The target was a DUF4352 domain-containing protein from Eubacteriales.

Target sequence: MLEKVGFELGEKKYVCISVRSTNGKPFDVTSAKYVLRNGEQEENLGTCEIMQKSDTETLLSALIQPMIKGGSYTLEFTYEIPPEILKHEVRIYVS

Starting nanobody, numbered sequentially like the target: EVQLLESGGGLVQAGDSLRLSCAASGRTSSLRAMGWFRQAPGKEREFVAAIHLRLGSPYYADSVKGRFTISRDNAKNTVYLQMNSLKPEDTAIYYCAALKVWASNPARWLENVDYWGQGTQVTVSS

Predicted starting complex, target first:
Amino acid sequence: MLEKVGFELGEKKYVCISVRSTNGKPFDVTSAKYVLRNGEQEENLGTCEIMQKSDTETLLSALIQPMIKGGSYTLEFTYEIPPEILKHEVRIYVS
Amino acid sequence: EVQLLESGGGLVQAGDSLRLSCAASGRTSSLRAMGWFRQAPGKEREFVAAIHLRLGSPYYADSVKGRFTISRDNAKNTVYLQMNSLKPEDTAIYYCAALKVWASNPARWLENVDYWGQGTQVTVSS
Repeated sequence: MLEKVGFELGEKKYVCISVRSTNGKPFDVTSAKYVLRNGEQEENLGTCEIMQKSDTETLLSALIQPMIKGGSYTLEFTYEIPPEILKHEVRIYVS
Repeated sequence: EVQLLESGGGLVQAGDSLRLSCAASGRTSSLRAMGWFRQAPGKEREFVAAIHLRLGSPYYADSVKGRFTISRDNAKNTVYLQMNSLKPEDTAIYYCAALKVWASNPARWLENVDYWGQGTQVTVSS
């Protein structure tokens, strides 16, 4: 399933992903960052806000403002649950 | 649900130290962070310090960094605030706070506090 999030050109808003434990074990995300790319070009990057909703669910949020209408945008999250480093990608549509 | 009991406030002179304690009881396993806010007369309640209960990571307001230390004793469900080099501007009611949802952005903490203690007065005379 492809995750897609739509923007109107000029909008600045949060894109959130939910990280959930599949085995019921508690986990803590100790760091999270994002990169917004249009094709190969890194347009923006930064640190995610982390919101630990429960022992088994954490939200990661990136505040982005894509500047190019119609581009080939991807938003990549990289986060740590030591010793693991994990990634998740969201496609961004700008109209 | 969760009750918070503060202790350790009092009247001291500038330069003195105090140690505040906050013991949590009830459904404490739902808590992810505990900390301290303070409110001076005529002012809004402001963040002082917090600690992530599982990770032990402490967080401080700029006005208290280097002078205050937050710590935890998870076996006792208690957090402590060691306040050194007290100044008259530290005078306030200090409230223990507990959060079920932890956020990495400190700006989110006041609105996300789930439980408050009664408060304990700290008065620092010059």

Every structure and binding outcome here was computed, and none was measured.

We began with N105I/N112S in the binder's CDR3. N105 hydrogen-bonded to the target's E49 and lay against it, while N112 only grazed the target's M51. In this binder, the pair sharply reduced predicted binding. I105 still touched E49, and S112 had no lasting contact. Isoleucine offers a carboxylate no hydrogen bond, which may have contributed.

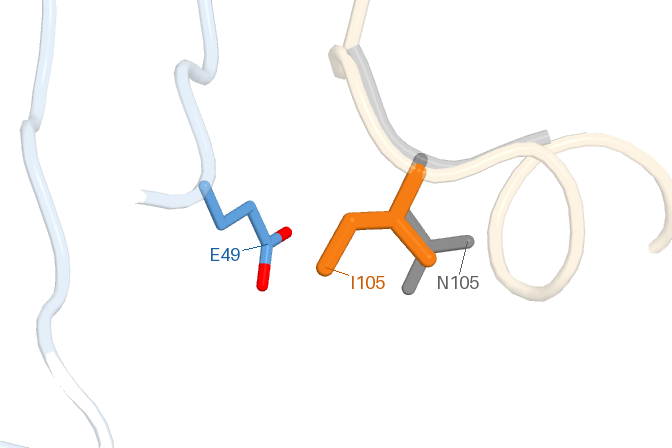
N105I beside the target's E49, with the old side chain gray, the new one orange and the target blue. Each close-up shows one of several predicted models, with close polar atoms joined by dashes; only those that persist from model to model count as bonds in the text.

Next came R32H/W102L. In CDR1, R32 rested on the target's Q52 and S54 and formed a salt bridge with its D55. In CDR3, W102 covered the target's I50 and Q52 and bonded to Q52 backbone to backbone. Here the call was that predicted binding was far down. The variant could not be placed reliably, though losing both a positive charge and a broad ring was a plausible cause.

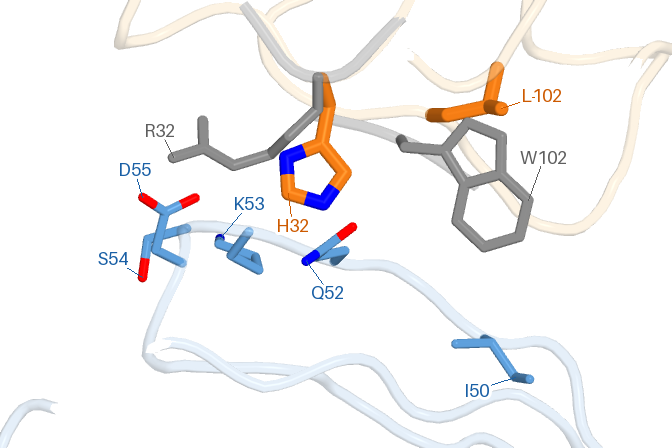
R32H/W102L laid onto the parent's pose, near the target's I50, Q52 and D55.

Round three, R32K/S104E, changed the same arginine along with CDR3's S104, which nestled against the target's I50 and hydrogen-bonded to its backbone through both main chain and side chain. Carrying these mutations, the binder was predicted to bind far worse than the parent sequence. No dependable pose emerged. Lysine kept the charge, but glutamate may have been too large for a spot so near the target's strand.

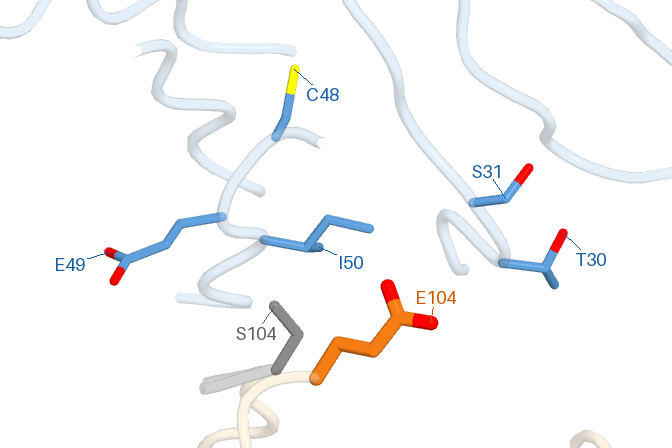
S104E near the target's C48, E49 and I50.

S104E/N105Y replaced the neighbors holding the target's I50 and E49. When it was introduced, modelled binding declined steeply. Again the placement was uncertain. Both side chains had grown, and the new glutamate might also have been repelled by E49.

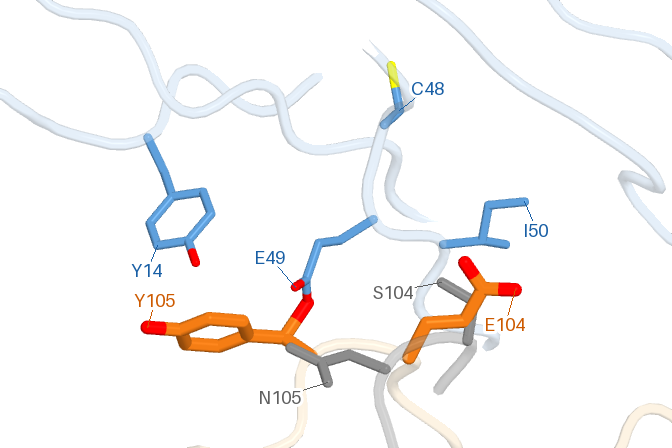
S104E/N105Y with the target's Y14, E49 and I50.

We moved to CDR2 with H52R/P58T. The binder's H52 hydrogen-bonded to the target's Q52, and P58 had no regular contact. Scoring suggested better binding, and this became the parent sequence. R52 kept the bond, while T58 stayed off the target. The binder's R54 gained packing on the target's P26, and its R108 on E49, although hydrogen bonds from N105 to E49 and from R108 to the target's Y14 disappeared. Extra positive charge near the target's D28 may have helped, but neither mutation was tested alone.

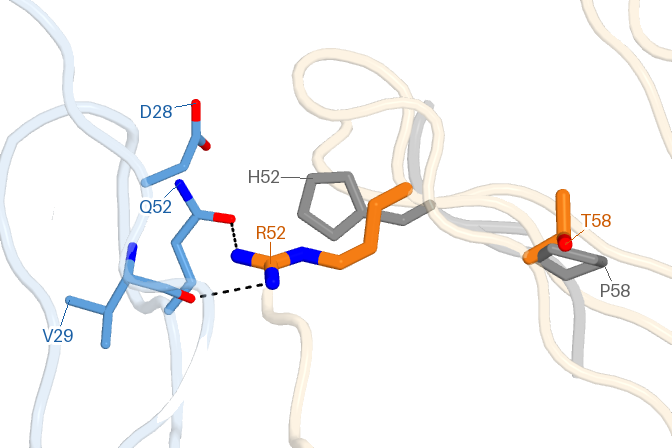
H52R/P58T with the target's D28, V29 and Q52.

R54S/L55Y stayed in CDR2. R54 lay on the target's P26 and D28, with a salt bridge to D28, and L55 touched the target's D28 and T30. With the pair applied, binding was expected to go far down. S54 hydrogen-bonded to D28, Y55 made a backbone hydrogen bond to it and lay against it and the target's F27, and the binder's R52 took up a salt bridge to D28. Apparently these contacts could not replace what the original pair supplied.

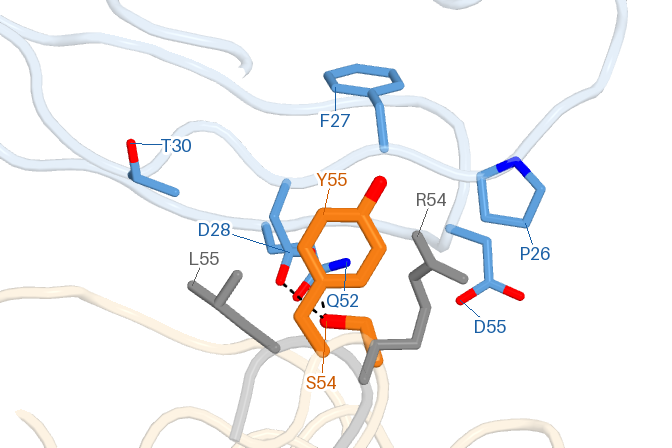
R54S/L55Y with the target's P26, F27 and D28.

In R52S/K100E, the binder gave up the arginine bonded to the target's Q52 and a CDR3 lysine that brushed the target's Q52 and K53. The mutations greatly reduced predicted binding, and left no trustworthy pose. Removing positive charges and adding a negative one probably suited this acidic site poorly.

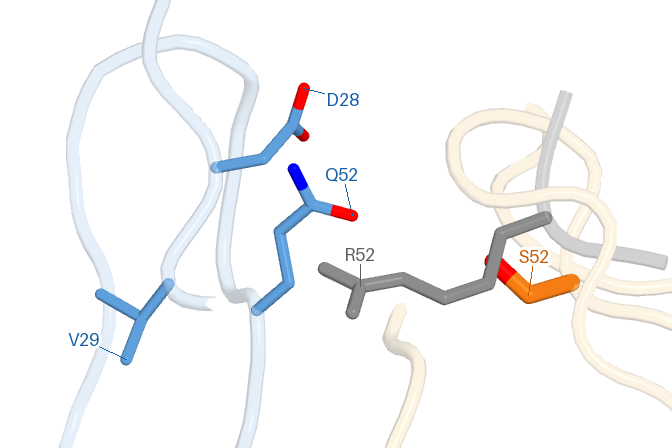
R52S near the target's D28, V29 and Q52.

Round eight was R54L/S104F, at the binder's salt bridge to the target's D28 and its serine against the target's I50. The prediction had binding far down. With no reliable complex to inspect, we could only infer that leucine left D28 without its partner, or that phenylalanine crowded the strand.

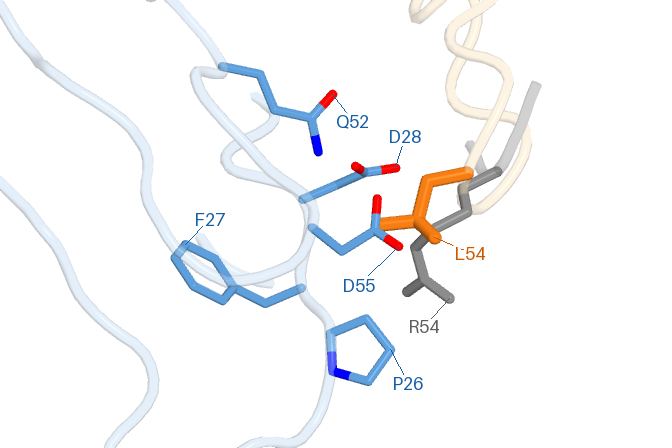
R54L beside the target's P26, D28 and D55.

R32S/V101T altered the binder's partner for the target's D55 and a CDR3 valine resting on the target's M51 and K53. This variant was predicted to bind much worse than the parent sequence. T101 kept the valine's contacts, whereas S32 only skimmed the target's Q52. The missing salt bridge was the visible loss, though threonine's polarity could also have mattered.

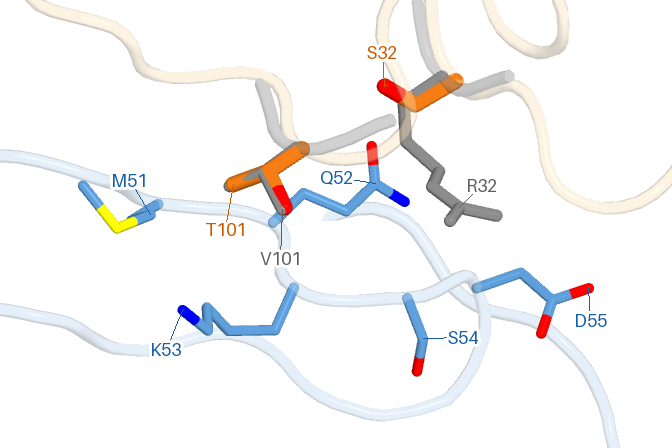
R32S/V101T with the target's M51, Q52, K53 and D55.

R32N/R54T exchanged the binder's arginines facing the target's D55 and D28. When both went in, computed binding declined sharply. Yet N32 hydrogen-bonded to the backbone of the target's Q52 and K53, T54 bonded to the target's D28 and Q52, and the binder's R52 bridged to D28. Short neutral side chains seemed a poor substitute for long charged ones, even when they found partners.

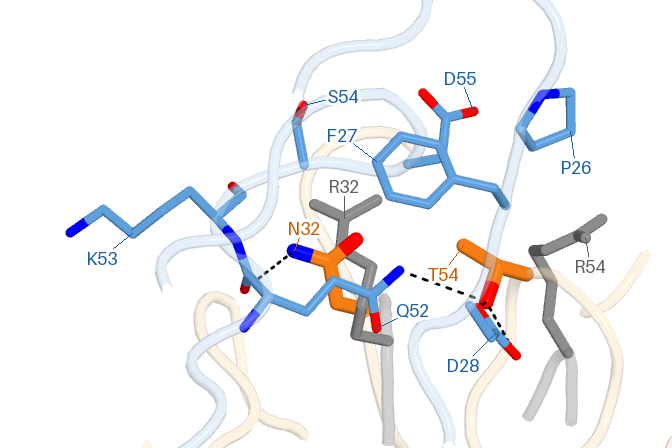
R32N/R54T with the target's D28, Q52, K53 and D55.

Back in CDR3 we had P106I/R108K. P106 made no steady contact, and R108 lay against the target's E49 in a salt bridge. Scoring pointed to better binding, and both mutations were carried forward. K108 kept the salt bridge, I106 stayed clear of the target, and the packing of positions 105 and 108 on E49 was lost. The contacts did not explain the gain, though replacing proline might have let the loop settle differently.

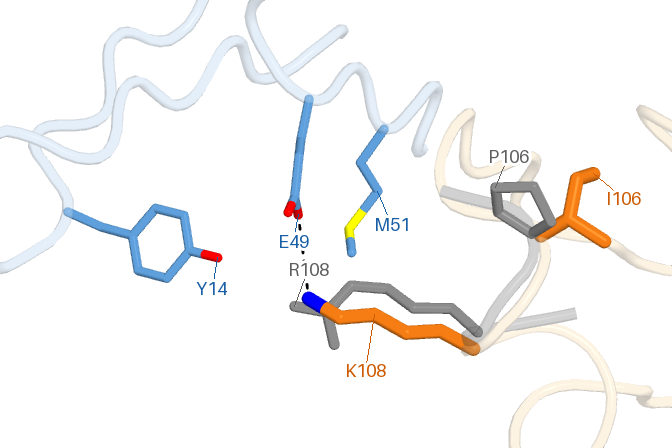
P106I/R108K with the target's Y14, E49 and M51.

K100R/S104F changed the binder's lysine at the fringe of the target's Q52 and K53, and its serine bonded to the target's I50. With these applied, expected binding fell a long way. No convincing pose was found. Since arginine preserved the charge, suspicion fell on bulk at 104, without proving it.

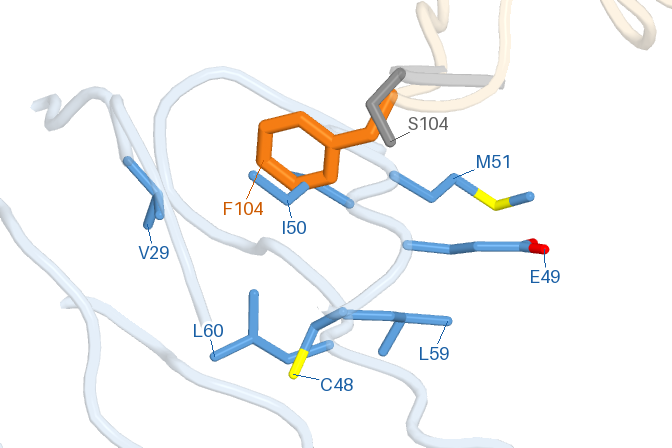
S104F laid onto the parent's pose, near the target's V29, C48 and I50.

Then came S57I/A103L. S57 in CDR2 had no consistent contact, and A103 in CDR3 only just reached the target's I50 and M51. The pair boosted predicted binding and joined the parent sequence. L103 now packed against M51, I57 remained away from the target, and the binder's L55 let go of the target's T30. Leucine against methionine was an appealing hydrophobic match, although I57 might have contributed indirectly.

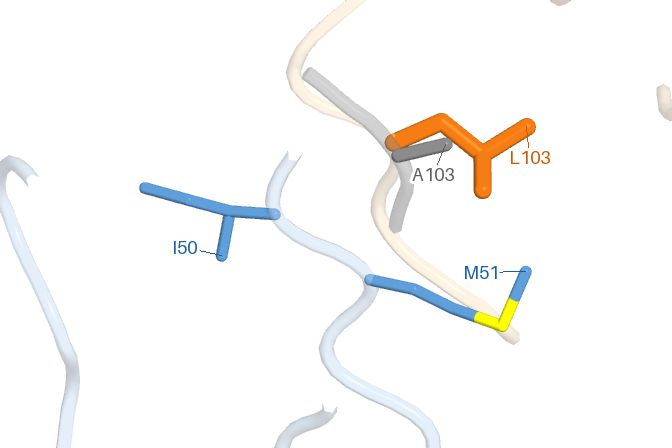
A103L with the target's I50 and M51.

Round fourteen was R52I/R54Y. By now the binder's R52 hydrogen-bonded to the target's Q52 and V29 backbone, while R54 lay on the target's P26 and bridged to D28. The computed verdict was that binding was far down. The pose was unresolved, perhaps because neither replacement brought positive charge to this acidic loop.

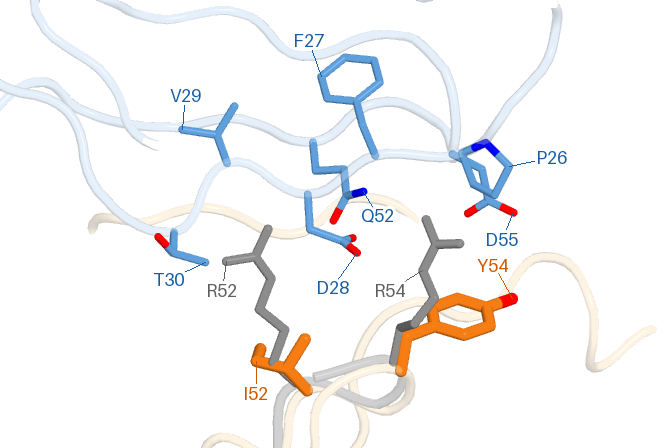
R52I/R54Y laid onto the parent's pose, with the target's P26, D28, V29 and Q52.

W102Y/S104A changed the binder residues that paired with the backbone of the target's Q52 and I50, both of which also packed on I50. Carrying it, the binder was predicted to bind far worse than its parent. The backbone pairing survived, but Y102 lay on Q52 instead of I50, and A104 had no hydroxyl to bond with. Main-chain pairing alone was apparently not enough.

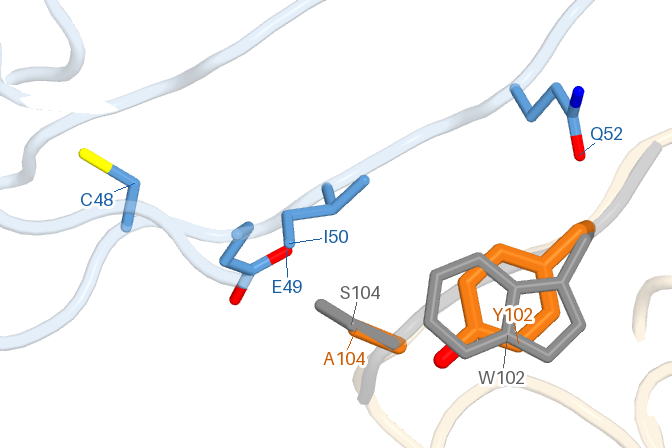
W102Y/S104A along the target's C48, E49, I50 and Q52.

R54Q/W102Q put glutamine in place of the binder's arginine at the target's D28 and its tryptophan on the target's I50. Once these were introduced, modelled binding dropped heavily, and no credible pose remained. Glutamine had neither the charge nor the nonpolar face that these sites seemed to favor.

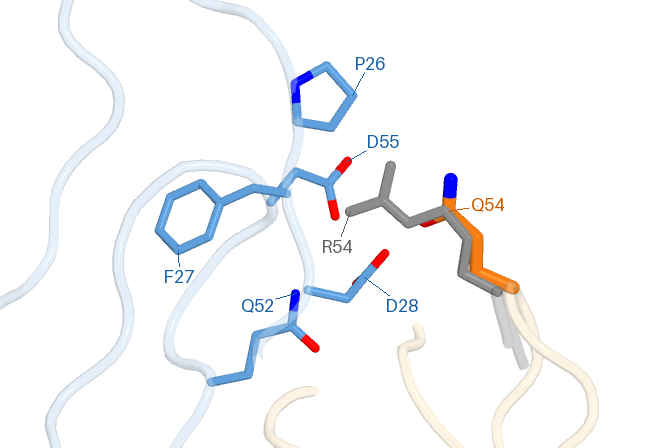
R54Q laid onto the parent's pose, near the target's P26, D28 and D55.

V101I/N105Y followed. V101 sat on the target's M51 and K53, and N105 once more touched and hydrogen-bonded to the target's E49. Scoring suggested poorer binding, though the drop was less severe than the earlier ones. I101 kept only K53, and Y105 touched E49 without bonding. Either lost contact could have mattered, though round five had improved despite losing that bond.

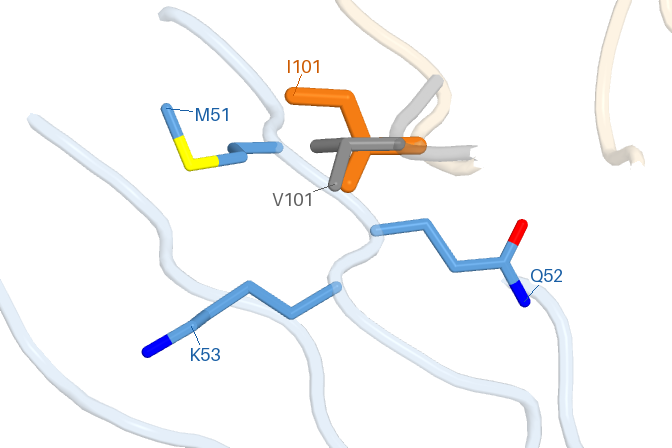
V101I with the target's M51, Q52 and K53.

R32Y/R54M revisited the binder's salt bridges to the target's D55 and D28. With it applied, binding was expected to go down sharply. Y32 kept the packing on the target's Q52 and S54 and hydrogen-bonded to D55, M54 hardly reached either aspartate, and the binder's K108 gained a bond to the target's Y14. As in round ten, neutral contacts did not appear to make up for the charges.

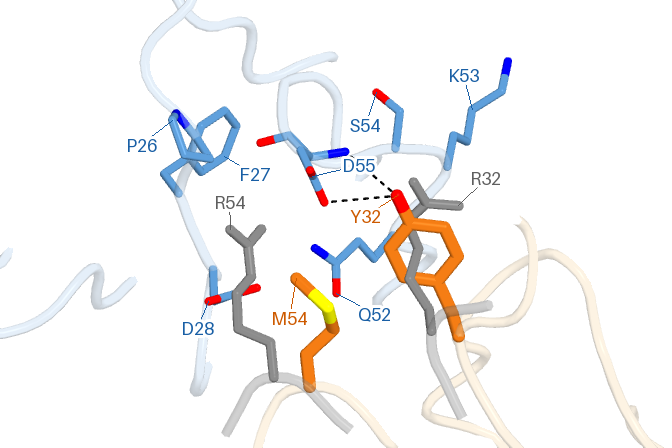
R32Y/R54M with the target's D28, Q52, S54 and D55.

The best design was therefore the one from round thirteen, carrying H52R/S57I/P58T/A103L/P106I/R108K. It had a confidently modelled interface and was predicted to bind far better than the starting nanobody.

Final sequence: EVQLLESGGGLVQAGDSLRLSCAASGRTSSLRAMGWFRQAPGKEREFVAAIRLRLGITYYADSVKGRFTISRDNAKNTVYLQMNSLKPEDTAIYYCAALKVWLSNIAKWLENVDYWGQGTQVTVSS

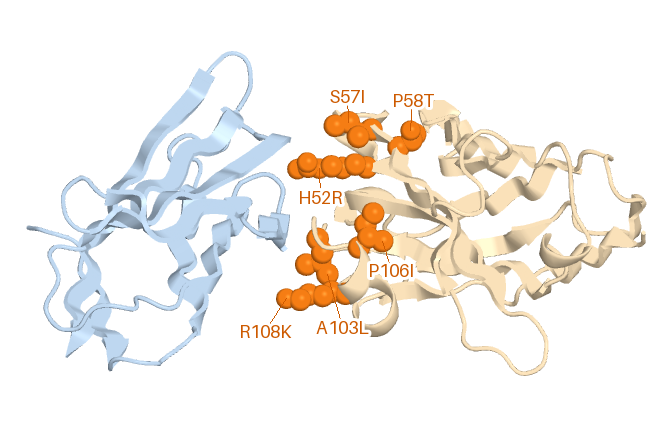
The final complex, with the target pale blue, the binder pale orange and the side chains that differ from the start as orange spheres.

So what did this target want? The predictions favored a CDR3 paired with the target's strand from I50 to Q52, using a large aromatic, W102, and a small hydroxyl-bearing residue, S104. Beside them, the binder's hydrophobic V101 and L103 covered the target's M51, and its polar N105 met the target's E49. Around that core, the predictions favored positive charge facing acid: the binder's R32 at D55, R54 at D28 and K108 at E49. The binder's R52 added hydrogen bonds to the target's V29 and Q52, and its L55 rested on D28.

They disfavored variants that neutralized those arginines, replaced W102, or gave position 104 bulk, negative charge or no hydroxyl. Mutations always came in pairs, so these preferences were inferred from patterns. Each predicted gain kept the core and the positive charges while changing a residue that lay off the target, together with one that preserved or extended a contact.